# Shaping a Nanobody for a Mixed Patch on Methylmalonyl-CoA Epimerase

The target is methylmalonyl-CoA epimerase from Chloroflexota, an enzyme that interconverts the two mirror-image forms at one carbon of methylmalonyl-CoA. The site poses a mixed chemical problem. Acidic residues (E47, E52, E55) sit among greasy ones (I30, L45, V46, V50, I74), with the polar N31, T48 and H49 and the aromatic Y57 close by. A binder must satisfy charge, polarity and hydrophobic surface at once.

Target sequence: MSQEKHNVDQTKAICFAKNVNHIAITVEDINHTIKFYSEIFGSDLVETHVIEDQEVYAAVIEIGDCKLEFIQPIDSNSSIAKFIDKKGFGLHHLCLEVSNLGNVLTKLDLKGINLIDKQPREGLVGDIAFIHPKSMGGVLMELVDSDSIRRN

The binder is a nanobody, which meets the target through three loops, CDR1 to CDR3. Residues are numbered sequentially along each chain, not by an antibody scheme.

Starting nanobody: QVKLEESGGGSVQTGGSLRLTCAASGRTSHIVGVGWFRQAPGKEREFVSGIQLIGGGTGYADSVKGRFTISRDNAKNTVDLQMNSLKPEDTAIYYCAAAKSATRNPSGWKMDYWGQGTQVTVSS

Predicted complex (target, then binder):
Amino acid sequence: MSQEKHNVDQTKAICFAKNVNHIAITVEDINHTIKFYSEIFGSDLVETHVIEDQEVYAAVIEIGDCKLEFIQPIDSNSSIAKFIDKKGFGLHHLCLEVSNLGNVLTKLDLKGINLIDKQPREGLVGDIAFIHPKSMGGVLMELVDSDSIRRN
Amino acid sequence: QVKLEESGGGSVQTGGSLRLTCAASGRTSHIVGVGWFRQAPGKEREFVSGIQLIGGGTGYADSVKGRFTISRDNAKNTVDLQMNSLKPEDTAIYYCAAAKSATRNPSGWKMDYWGQGTQVTVSS
């Protein structure tokens, strides 16, 4: 198999995944989980949010360079609550950083990749889009535009 | 909508104590931080103290550390500010505020909801 090259016409890659931005985990009790991770692993709570349009609490901890995002539904009607009803608590999605997310989504769509979001939308960490798990081996994949990532 | 109401203000002499209470009503499941701010006559509003409703972290302005304690009463859905060893420079209108996003450093939070304020006066 020939090796693909970045930034040349010969590459077969649709995009370059620069980094894992975060791993999202659904939890029953976000306060207990934060405390448990702090006691076991010495983790630092970075921030917490209400994400109103998704009706969830979110808490972000850092372990080394990786962020873990704990998600607790506020009510039973959220998409996260429906996910939990079907799949249980645990790993929810992975988020990868890519450049030029709009262009990436166009290419993915042309290749028949099943997109939940066909266009970038505003998310907590920046401009984001989700790929349906049936195209990703059962993994719900989030992409974030690396140039849109918010810094403190 | 979240509605915040302050109570417990009043007048005390230097060295006295007051306890302020912030009662939250409405969509209180949509806030994750509560802070206290104060504004003295002719001055800008300044941060006093804050508490994360998730994780429980607290923060204080340097001018009040060791004298003021912020705490939460989940049963009453209130956040209290216990103010001890009060000084004339603590005289101000005290405002409760609430945030939809909260880091460990409450002084940097963007506050989304504000109360009407309660007067605290500390006489010499």
């Amino acid at each position: 198999m020939s090796q693909e090259k970045h930034n040349v016409d010969q590459t077969k890659a649709i995009c370059f995944a620069k980094n894992v931005n975060h791993i999202a985990i659904t939890v029953e009790d976000i306060n207990h989980t934060i405390k448990f991770y702090s006691e076991i692993f010495g983790s630092d709570l970075v921030e917490t949010h209400v994400i109103e349009d998704q009706e969830v609490y979110a808490a972000v901890i850092e372990i080394g360079d990786c962020k873990l995002e704990f998600i607790q539904p506020i009510d039973s009607n959220s998409s996260i609550a429906k996910f939990i009803d079907k799949k249980g608590f645990g790993l929810h999605h992975l988020c990868l950083e890519v450049s030029n997310l709009g262009n990436v989504l166009t290419k993915l769509d042309l290749k028949g990749i099943n997109l939940i979001d066909k266009q970038p939308r505003e998310g907590l960490v920046g401009d984001i889009a989700f790929i349906h798990p049936k195209s990703m081996g059962g993994v719900l994949m989030e992409l974030v535009d690396s140039d849109s990532i918010r810094r403190n | 909508q979240v509605k915040l109401e302050e109570s417990g203000g009043g007048s005390v002499q230097t060295g006295g104590s007051l306890r302020l209470t912030c009662a939250a009503s409405g969509r209180t499941s949509h806030i994750v931080g509560v802070g206290w701010f104060r504004q003295a006559p002719g001055k800008e509003r300044e941060f006093v103290s804050g508490i994360q409703l998730i994780g429980g972290g607290t923060g204080y302005a340097d001018s009040v550390k060791g004298r003021f304690t912020i705490s939460r009463d989940n049963a009453k859905n209130t956040v209290d500010l216990q103010m001890n060893s009060l000084k004339p420079e603590d005289t101000a209108i005290y405002y409760c505020a609430a945030a939809k996003s909260a880091t460990r450093n409450p002084s940097g939070w963007k506050m989304d909801y504000w109360g009407q304020g309660t007067q605290v006066t500390v006489s010499s």

Structures and binding outcomes here are all computed, not measured, and may be mistaken.

In the starting model, CDR1 places R27 and H30 near the acidic residues and V32 against H49 and Y57. In CDR2, I54 lies on I30, T48 and Y57. In CDR3, K100 pairs with E52, while its neighbors follow the target strand from L45 to V50. Each round changes the working design, which is replaced only when a variant is predicted to be better.

## S29V, H30I and S101Q

Two changes fall in CDR1 and one in CDR3. The backbone of S29 hydrogen-bonds to Y57, H30 rests on V50 and hydrogen-bonds to E52 and E55, and S101 hydrogen-bonds to H49 and lies against it. The binding outlook for the trio is likely negative, so the working design stays. The model gives no dependable placement for the new residues. One plausible factor is that isoleucine cannot replace histidine's hydrogen bonds to the two glutamates, though the three effects are not separated.

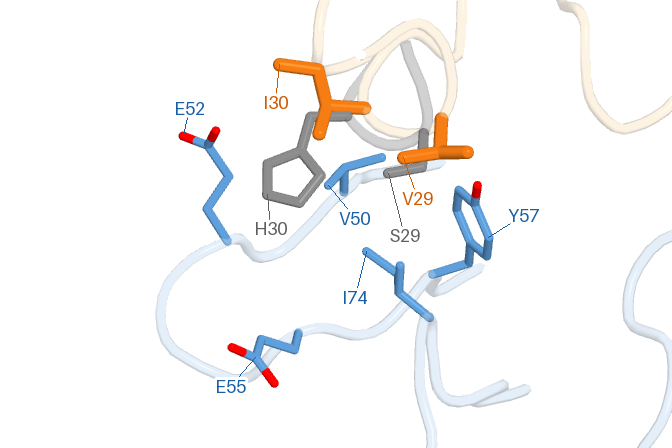
H30I and S29V near target residues V50, E52, E55, Y57 and I74, with the old side chains in gray, the new ones in orange and the target in blue. In every panel, a dashed line is a polar contact in that particular model; the text goes by what most predictions agree on, which may be fewer bonds.

## K100H

K100, in CDR3, forms a salt bridge with E52, lies against it, and shares a backbone-to-backbone hydrogen bond with V50. Compared with the working design, K100H is predicted to reduce affinity for the target, and K100 is kept. Histidine's contacts cannot be read reliably. Histidine is shorter than lysine and often uncharged near neutral pH, so a weaker pairing with E52 is a reasonable inference.

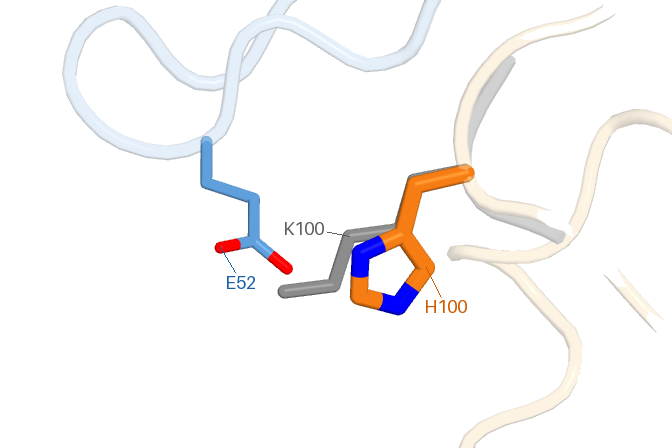
K100H beside target residue E52.

## R27S and I31L

Both positions are in CDR1. R27 forms a salt bridge with E55, while I31 makes only slight contact with V50. As a result of R27S and I31L together, predicted affinity decreases by a large margin, and the working design is unchanged. Neither new residue has a trustworthy position. Serine has no charge to offer E55, which may account for much of the loss, but the pair was not split.

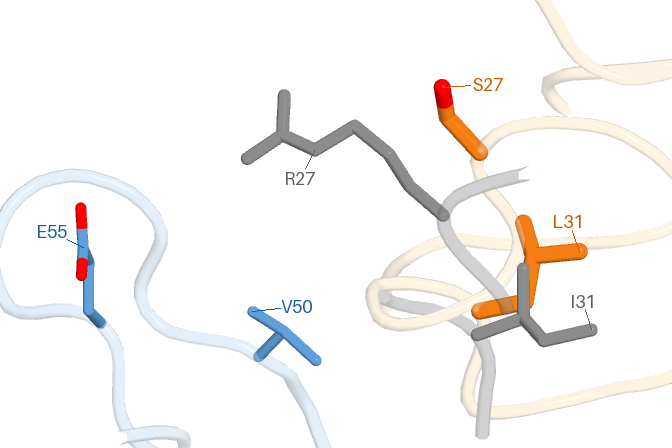
R27S and I31L near target residues V50 and E55.

## R27N, S101R and R104G

R27 again faces E55 and S101 again contacts H49. R104, further along CDR3, uses its side chain to hydrogen-bond to the backbone of L45. Consider the three changes together: they tend to worsen predicted binding, and by a lot. The working design stands. The new contacts are unresolved. Two arginines disappear from a patch rich in glutamate, so lost charge attraction is a likely contributor, even though S101R adds a positive charge elsewhere.

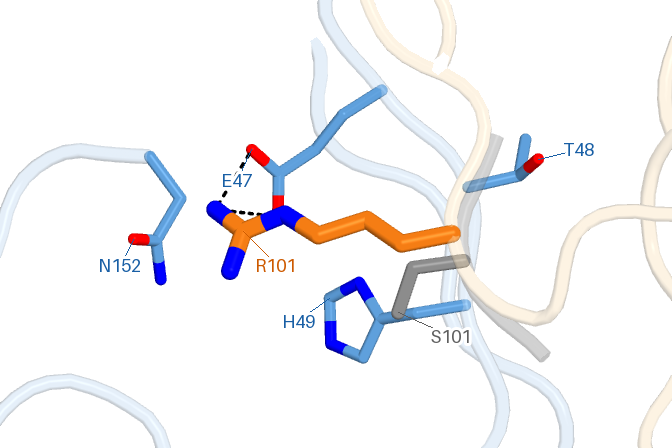
S101R near target residues E47, T48 and H49.

## S29Y, K100T and A102D

S29 bonds to Y57 through its backbone, and K100 holds E52 and V50. A102 makes two kinds of hydrogen bond with its backbone, one to the backbone of T48 and one to its side chain. The binding outlook for this trio is likely negative, strongly so, and none of it is kept. No reliable new contacts emerge. K100T removes a positive charge and A102D adds a negative one close to E47 and E52, a combination that plausibly brings repulsion.

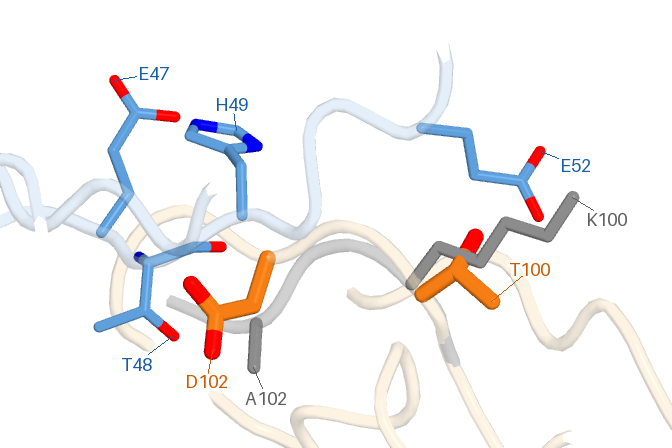
K100T and A102D, laid onto the earlier design's pose, near target residues E47, T48, H49 and E52.

## S101G and Y113L

S101 has its hydrogen bond and close contact with H49; Y113, late in CDR3, makes only a glancing contact with E52. Compared with the working design, S101G with Y113L is predicted to reduce affinity for the target, so both original residues remain. The model does not place the replacements confidently. Glycine has no side chain with which to bond to H49, which may explain part of the result.

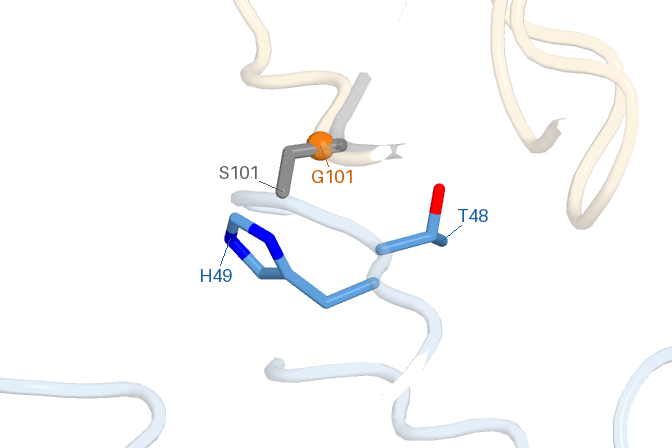
S101G near target residues T48 and H49.

## I54F

I54, in CDR2, sits against I30, T48 and Y57. As a result of I54F, predicted affinity increases, and F54 enters the working design. The phenylalanine now contacts I30, N31 and Y57, giving up T48, and A102 loses its backbone hydrogen bond to the T48 side chain. A larger aromatic surface against I30 and Y57 may outweigh those losses.

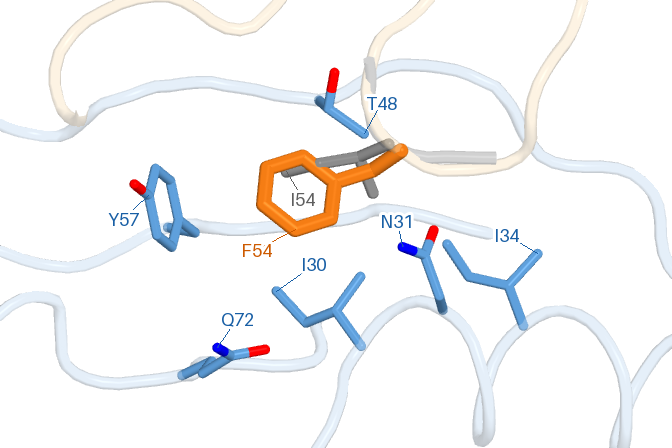
I54F near target residues I30, N31, T48 and Y57.

## T103P

T103, in CDR3, lies against E47. Consider T103P, which tends to worsen predicted binding; T103 stays. Proline keeps only light contact with V46 and E47. Its rigid ring also restricts the backbone, which could disturb a loop that relies on backbone hydrogen bonds.

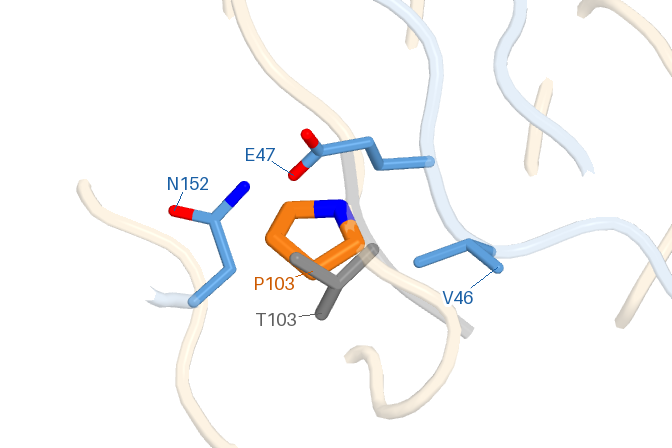
T103P near target residues V46 and E47.

## S29K, F54V and G55T

S29 still bonds to Y57 through its backbone, F54 covers I30, N31 and Y57, and the backbone of G55, also in CDR2, hydrogen-bonds to N31. The binding outlook for the trio is likely negative, and the working design holds. K29 keeps the bond to Y57 and adds contact with I74. V54 reaches I30 and T48 but not Y57, and T55 trades the N31 bond for contact with L45. Elsewhere, H30 loses its bond to E52 and S101 its close contact with H49. Valine's smaller surface is one likely factor among several.

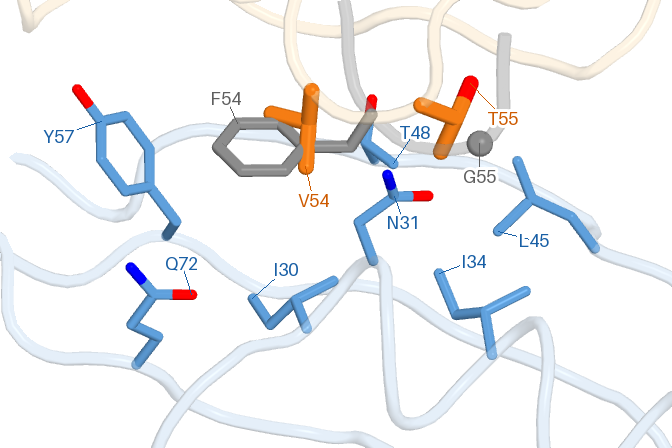
F54V and G55T near target residues I30, N31, L45, T48 and Y57.

## I31V, A102T and R104M

I31 touches V50 only lightly. A102 shares a backbone-to-backbone hydrogen bond with T48, and R104 has one with V46 while also lying against it. Compared with the working design, the trio is predicted to enhance affinity for the target, and all three changes are adopted. V31 keeps the same light contact. T102 keeps its backbone bond and adds side-chain hydrogen bonds to both the backbone and the side chain of T48. M104 gives up its backbone bond but covers L45 and V46; T103 loses its contact with E47. Threonine's hydroxyl beside T48 and methionine's greasy chain beside L45 and V46 both look well matched, though their shares are unknown.

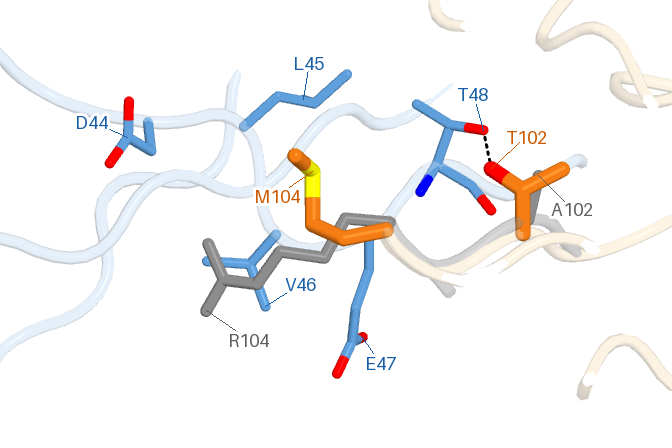
A102T and R104M near target residues L45, V46, E47 and T48.

## F54I, T102A and M104R

This round returns three positions to their starting residues. F54 contacts I30 and Y57, T102 holds T48 with backbone and side chain, and M104 covers L45 and V46. As a result of the three reversals, predicted affinity decreases, and the working design is retained. I54 regains T48, A102 keeps only backbone hydrogen bonds, and R104 recovers its backbone bond to V46 but leaves L45. T103 again meets E47. Losing threonine's hydroxyl may matter, but the round cannot single it out.

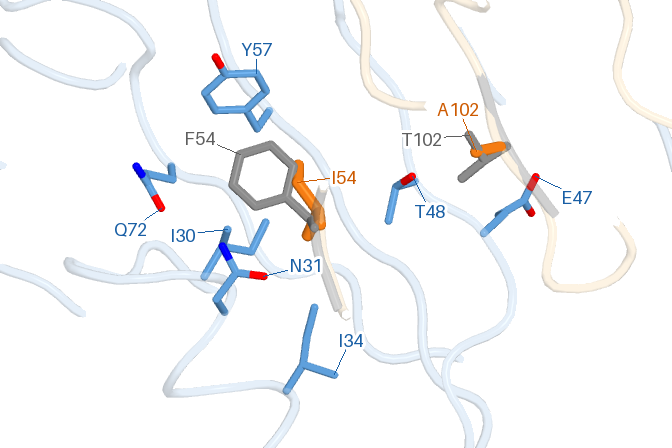
F54I and T102A near target residues I30, E47, T48 and Y57.

## R27L, S29W and S101Q

In the current model R27 makes only slight contact with E55, while S29 keeps its backbone bond to Y57 and S101 its grip on H49. Consider the three changes together: they tend to worsen predicted binding, again by a large margin, and none is adopted. The new contacts cannot be trusted. R27L replaces a positive charge near E55 with a greasy side chain, a poor match that may contribute.

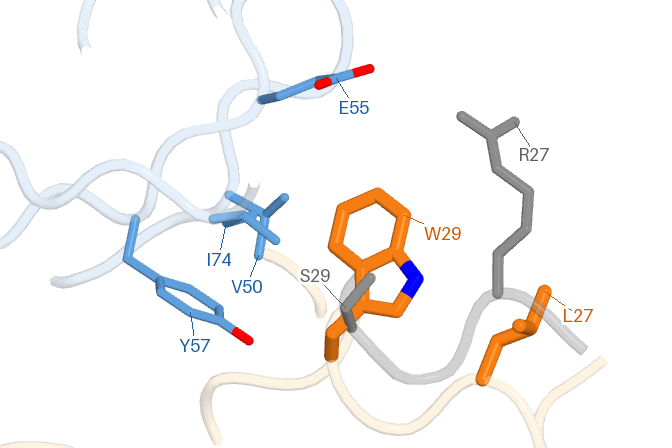
S29W and R27L near target residues V50, E55, Y57 and I74.

## Q52L, K100Y and T103I

Q52, in CDR2, lightly touches L45, and T103 lightly touches V46 and E47. K100 retains its salt bridge to E52 and backbone bond to V50. The binding outlook for this trio is likely negative, and markedly so; the working design remains. No firm contacts can be assigned to the replacements. Tyrosine is bulky and lacks lysine's positive charge, so the loss of the E52 salt bridge is a sensible suspect.

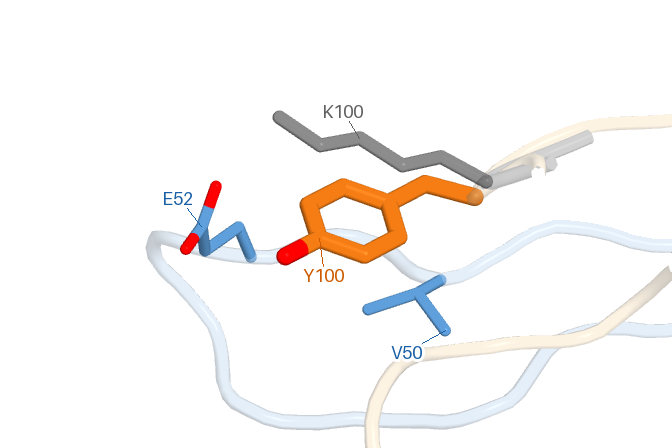
K100Y near target residues V50 and E52.

## T28P and F54I

T28, in CDR1, has no steady target contact, and F54 covers I30 and Y57. Compared with the working design, T28P with F54I is predicted to enhance affinity for the target, so P28 and I54 are adopted. P28 still makes no steady contact, while I54 reaches T48 as well as I30 and Y57. H30 gains contact with I74, but V32 loses contact with T48, and T102 its bond to the T48 backbone. With gains and losses on both sides, the contacts do not settle which change helps.

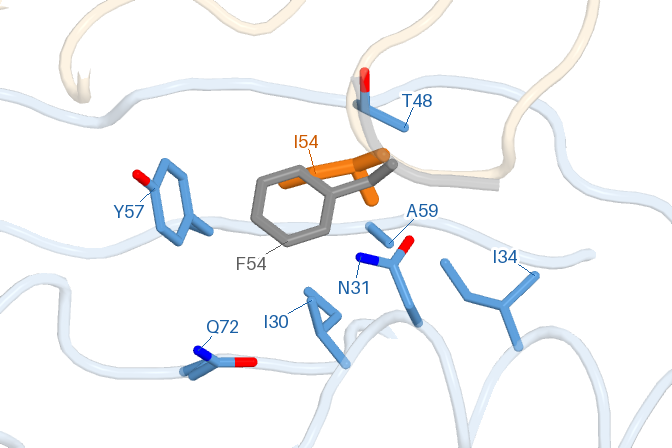
F54I near target residues I30, N31, T48 and Y57.

## S101G and T102I

S101 bonds to H49 and lies against it; T102 hydrogen-bonds to T48 through both backbone and side chain. As a result of S101G and T102I, predicted affinity decreases, and both residues are kept. G101 makes only faint contact with T48 and H49, and I102 retains just the backbone bond. V32 exchanges Y57 for T48, and M104 gains a backbone bond to V46, apparently without compensating. Both replacements lack a hydroxyl, a likely shared weakness here.

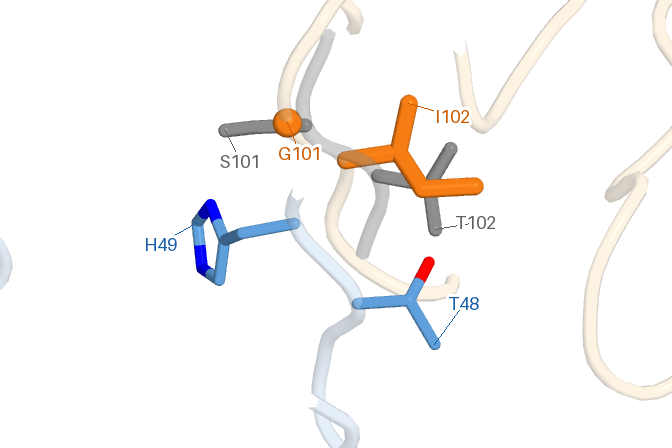
T102I and S101G near target residues T48 and H49.

## V32T and S101D

V32, in CDR1, lies against H49, V50 and Y57, and S101 holds H49. Consider V32T with S101D, which tends to worsen predicted binding; the working design is unchanged. D101 shows the same contacts with H49 as serine did. T32 gains a hydrogen bond to T48 and touches T48 and H49, but leaves V50 and Y57. Exchanging greasy contact for a polar one may be costly here, though the aspartate's share is unresolved.

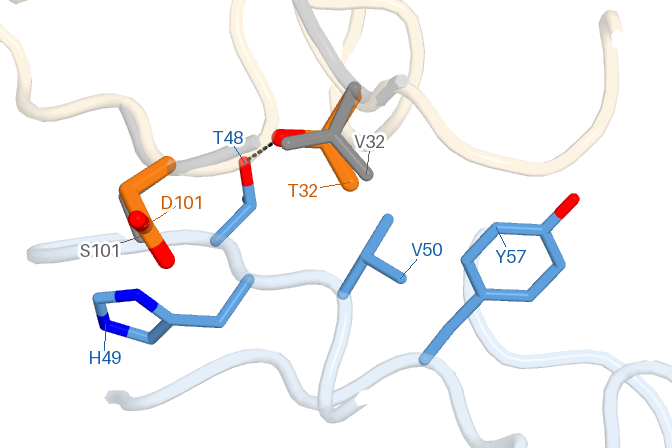
V32T and S101D near target residues T48, H49, V50 and Y57.

## The final design

The best design overall is the one adopted with T28P and F54I. Relative to the start it carries T28P, I31V, A102T and R104M, with position 54 back to isoleucine. Its predicted improvement over the start is large, and its modelled interface is moderately confident.

Final nanobody: QVKLEESGGGSVQTGGSLRLTCAASGRPSHVVGVGWFRQAPGKEREFVSGIQLIGGGTGYADSVKGRFTISRDNAKNTVDLQMNSLKPEDTAIYYCAAAKSTTMNPSGWKMDYWGQGTQVTVSS

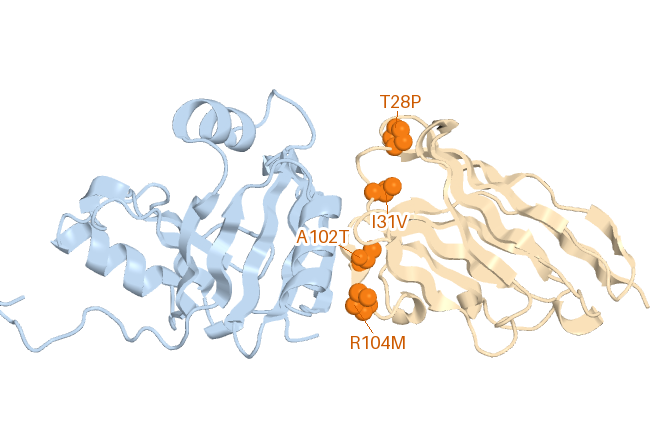
The whole final complex, with the target in pale blue, the binder in pale orange and the side chains that differ from the start as orange spheres.

## What this target wants from a binder

The predictions favor a positive charge at position 100, facing E52: histidine alone is worse, and threonine and tyrosine are far worse in combinations. Arginine at 27 is also favored near E55, since every set that removes it loses heavily, though it was never changed alone.

Serine at 101 suits H49. Glutamine, arginine, glycine and aspartate all appear in weaker sets, and because aspartate preserves the contacts, contact alone is not a full guide. At 102, threonine's small hydroxyl-bearing side chain looks best suited to T48, while at 104 methionine suits L45 and V46; these two arrived together, so their credit is shared. Threonine at 103 is safer than proline.

Position 54 wants a sizeable greasy side chain over I30 and Y57. Phenylalanine and isoleucine each succeed in some setting, so the choice depends on the surroundings, while valine appears only in a weaker set. A greasy residue at 32, and the original S29, H30 and G55, are also favored, with less certainty because their changes always came in groups.

Above all, the predictions advise against giving up positive charge near the glutamates or hydrogen-bonding side chains near T48 and H49.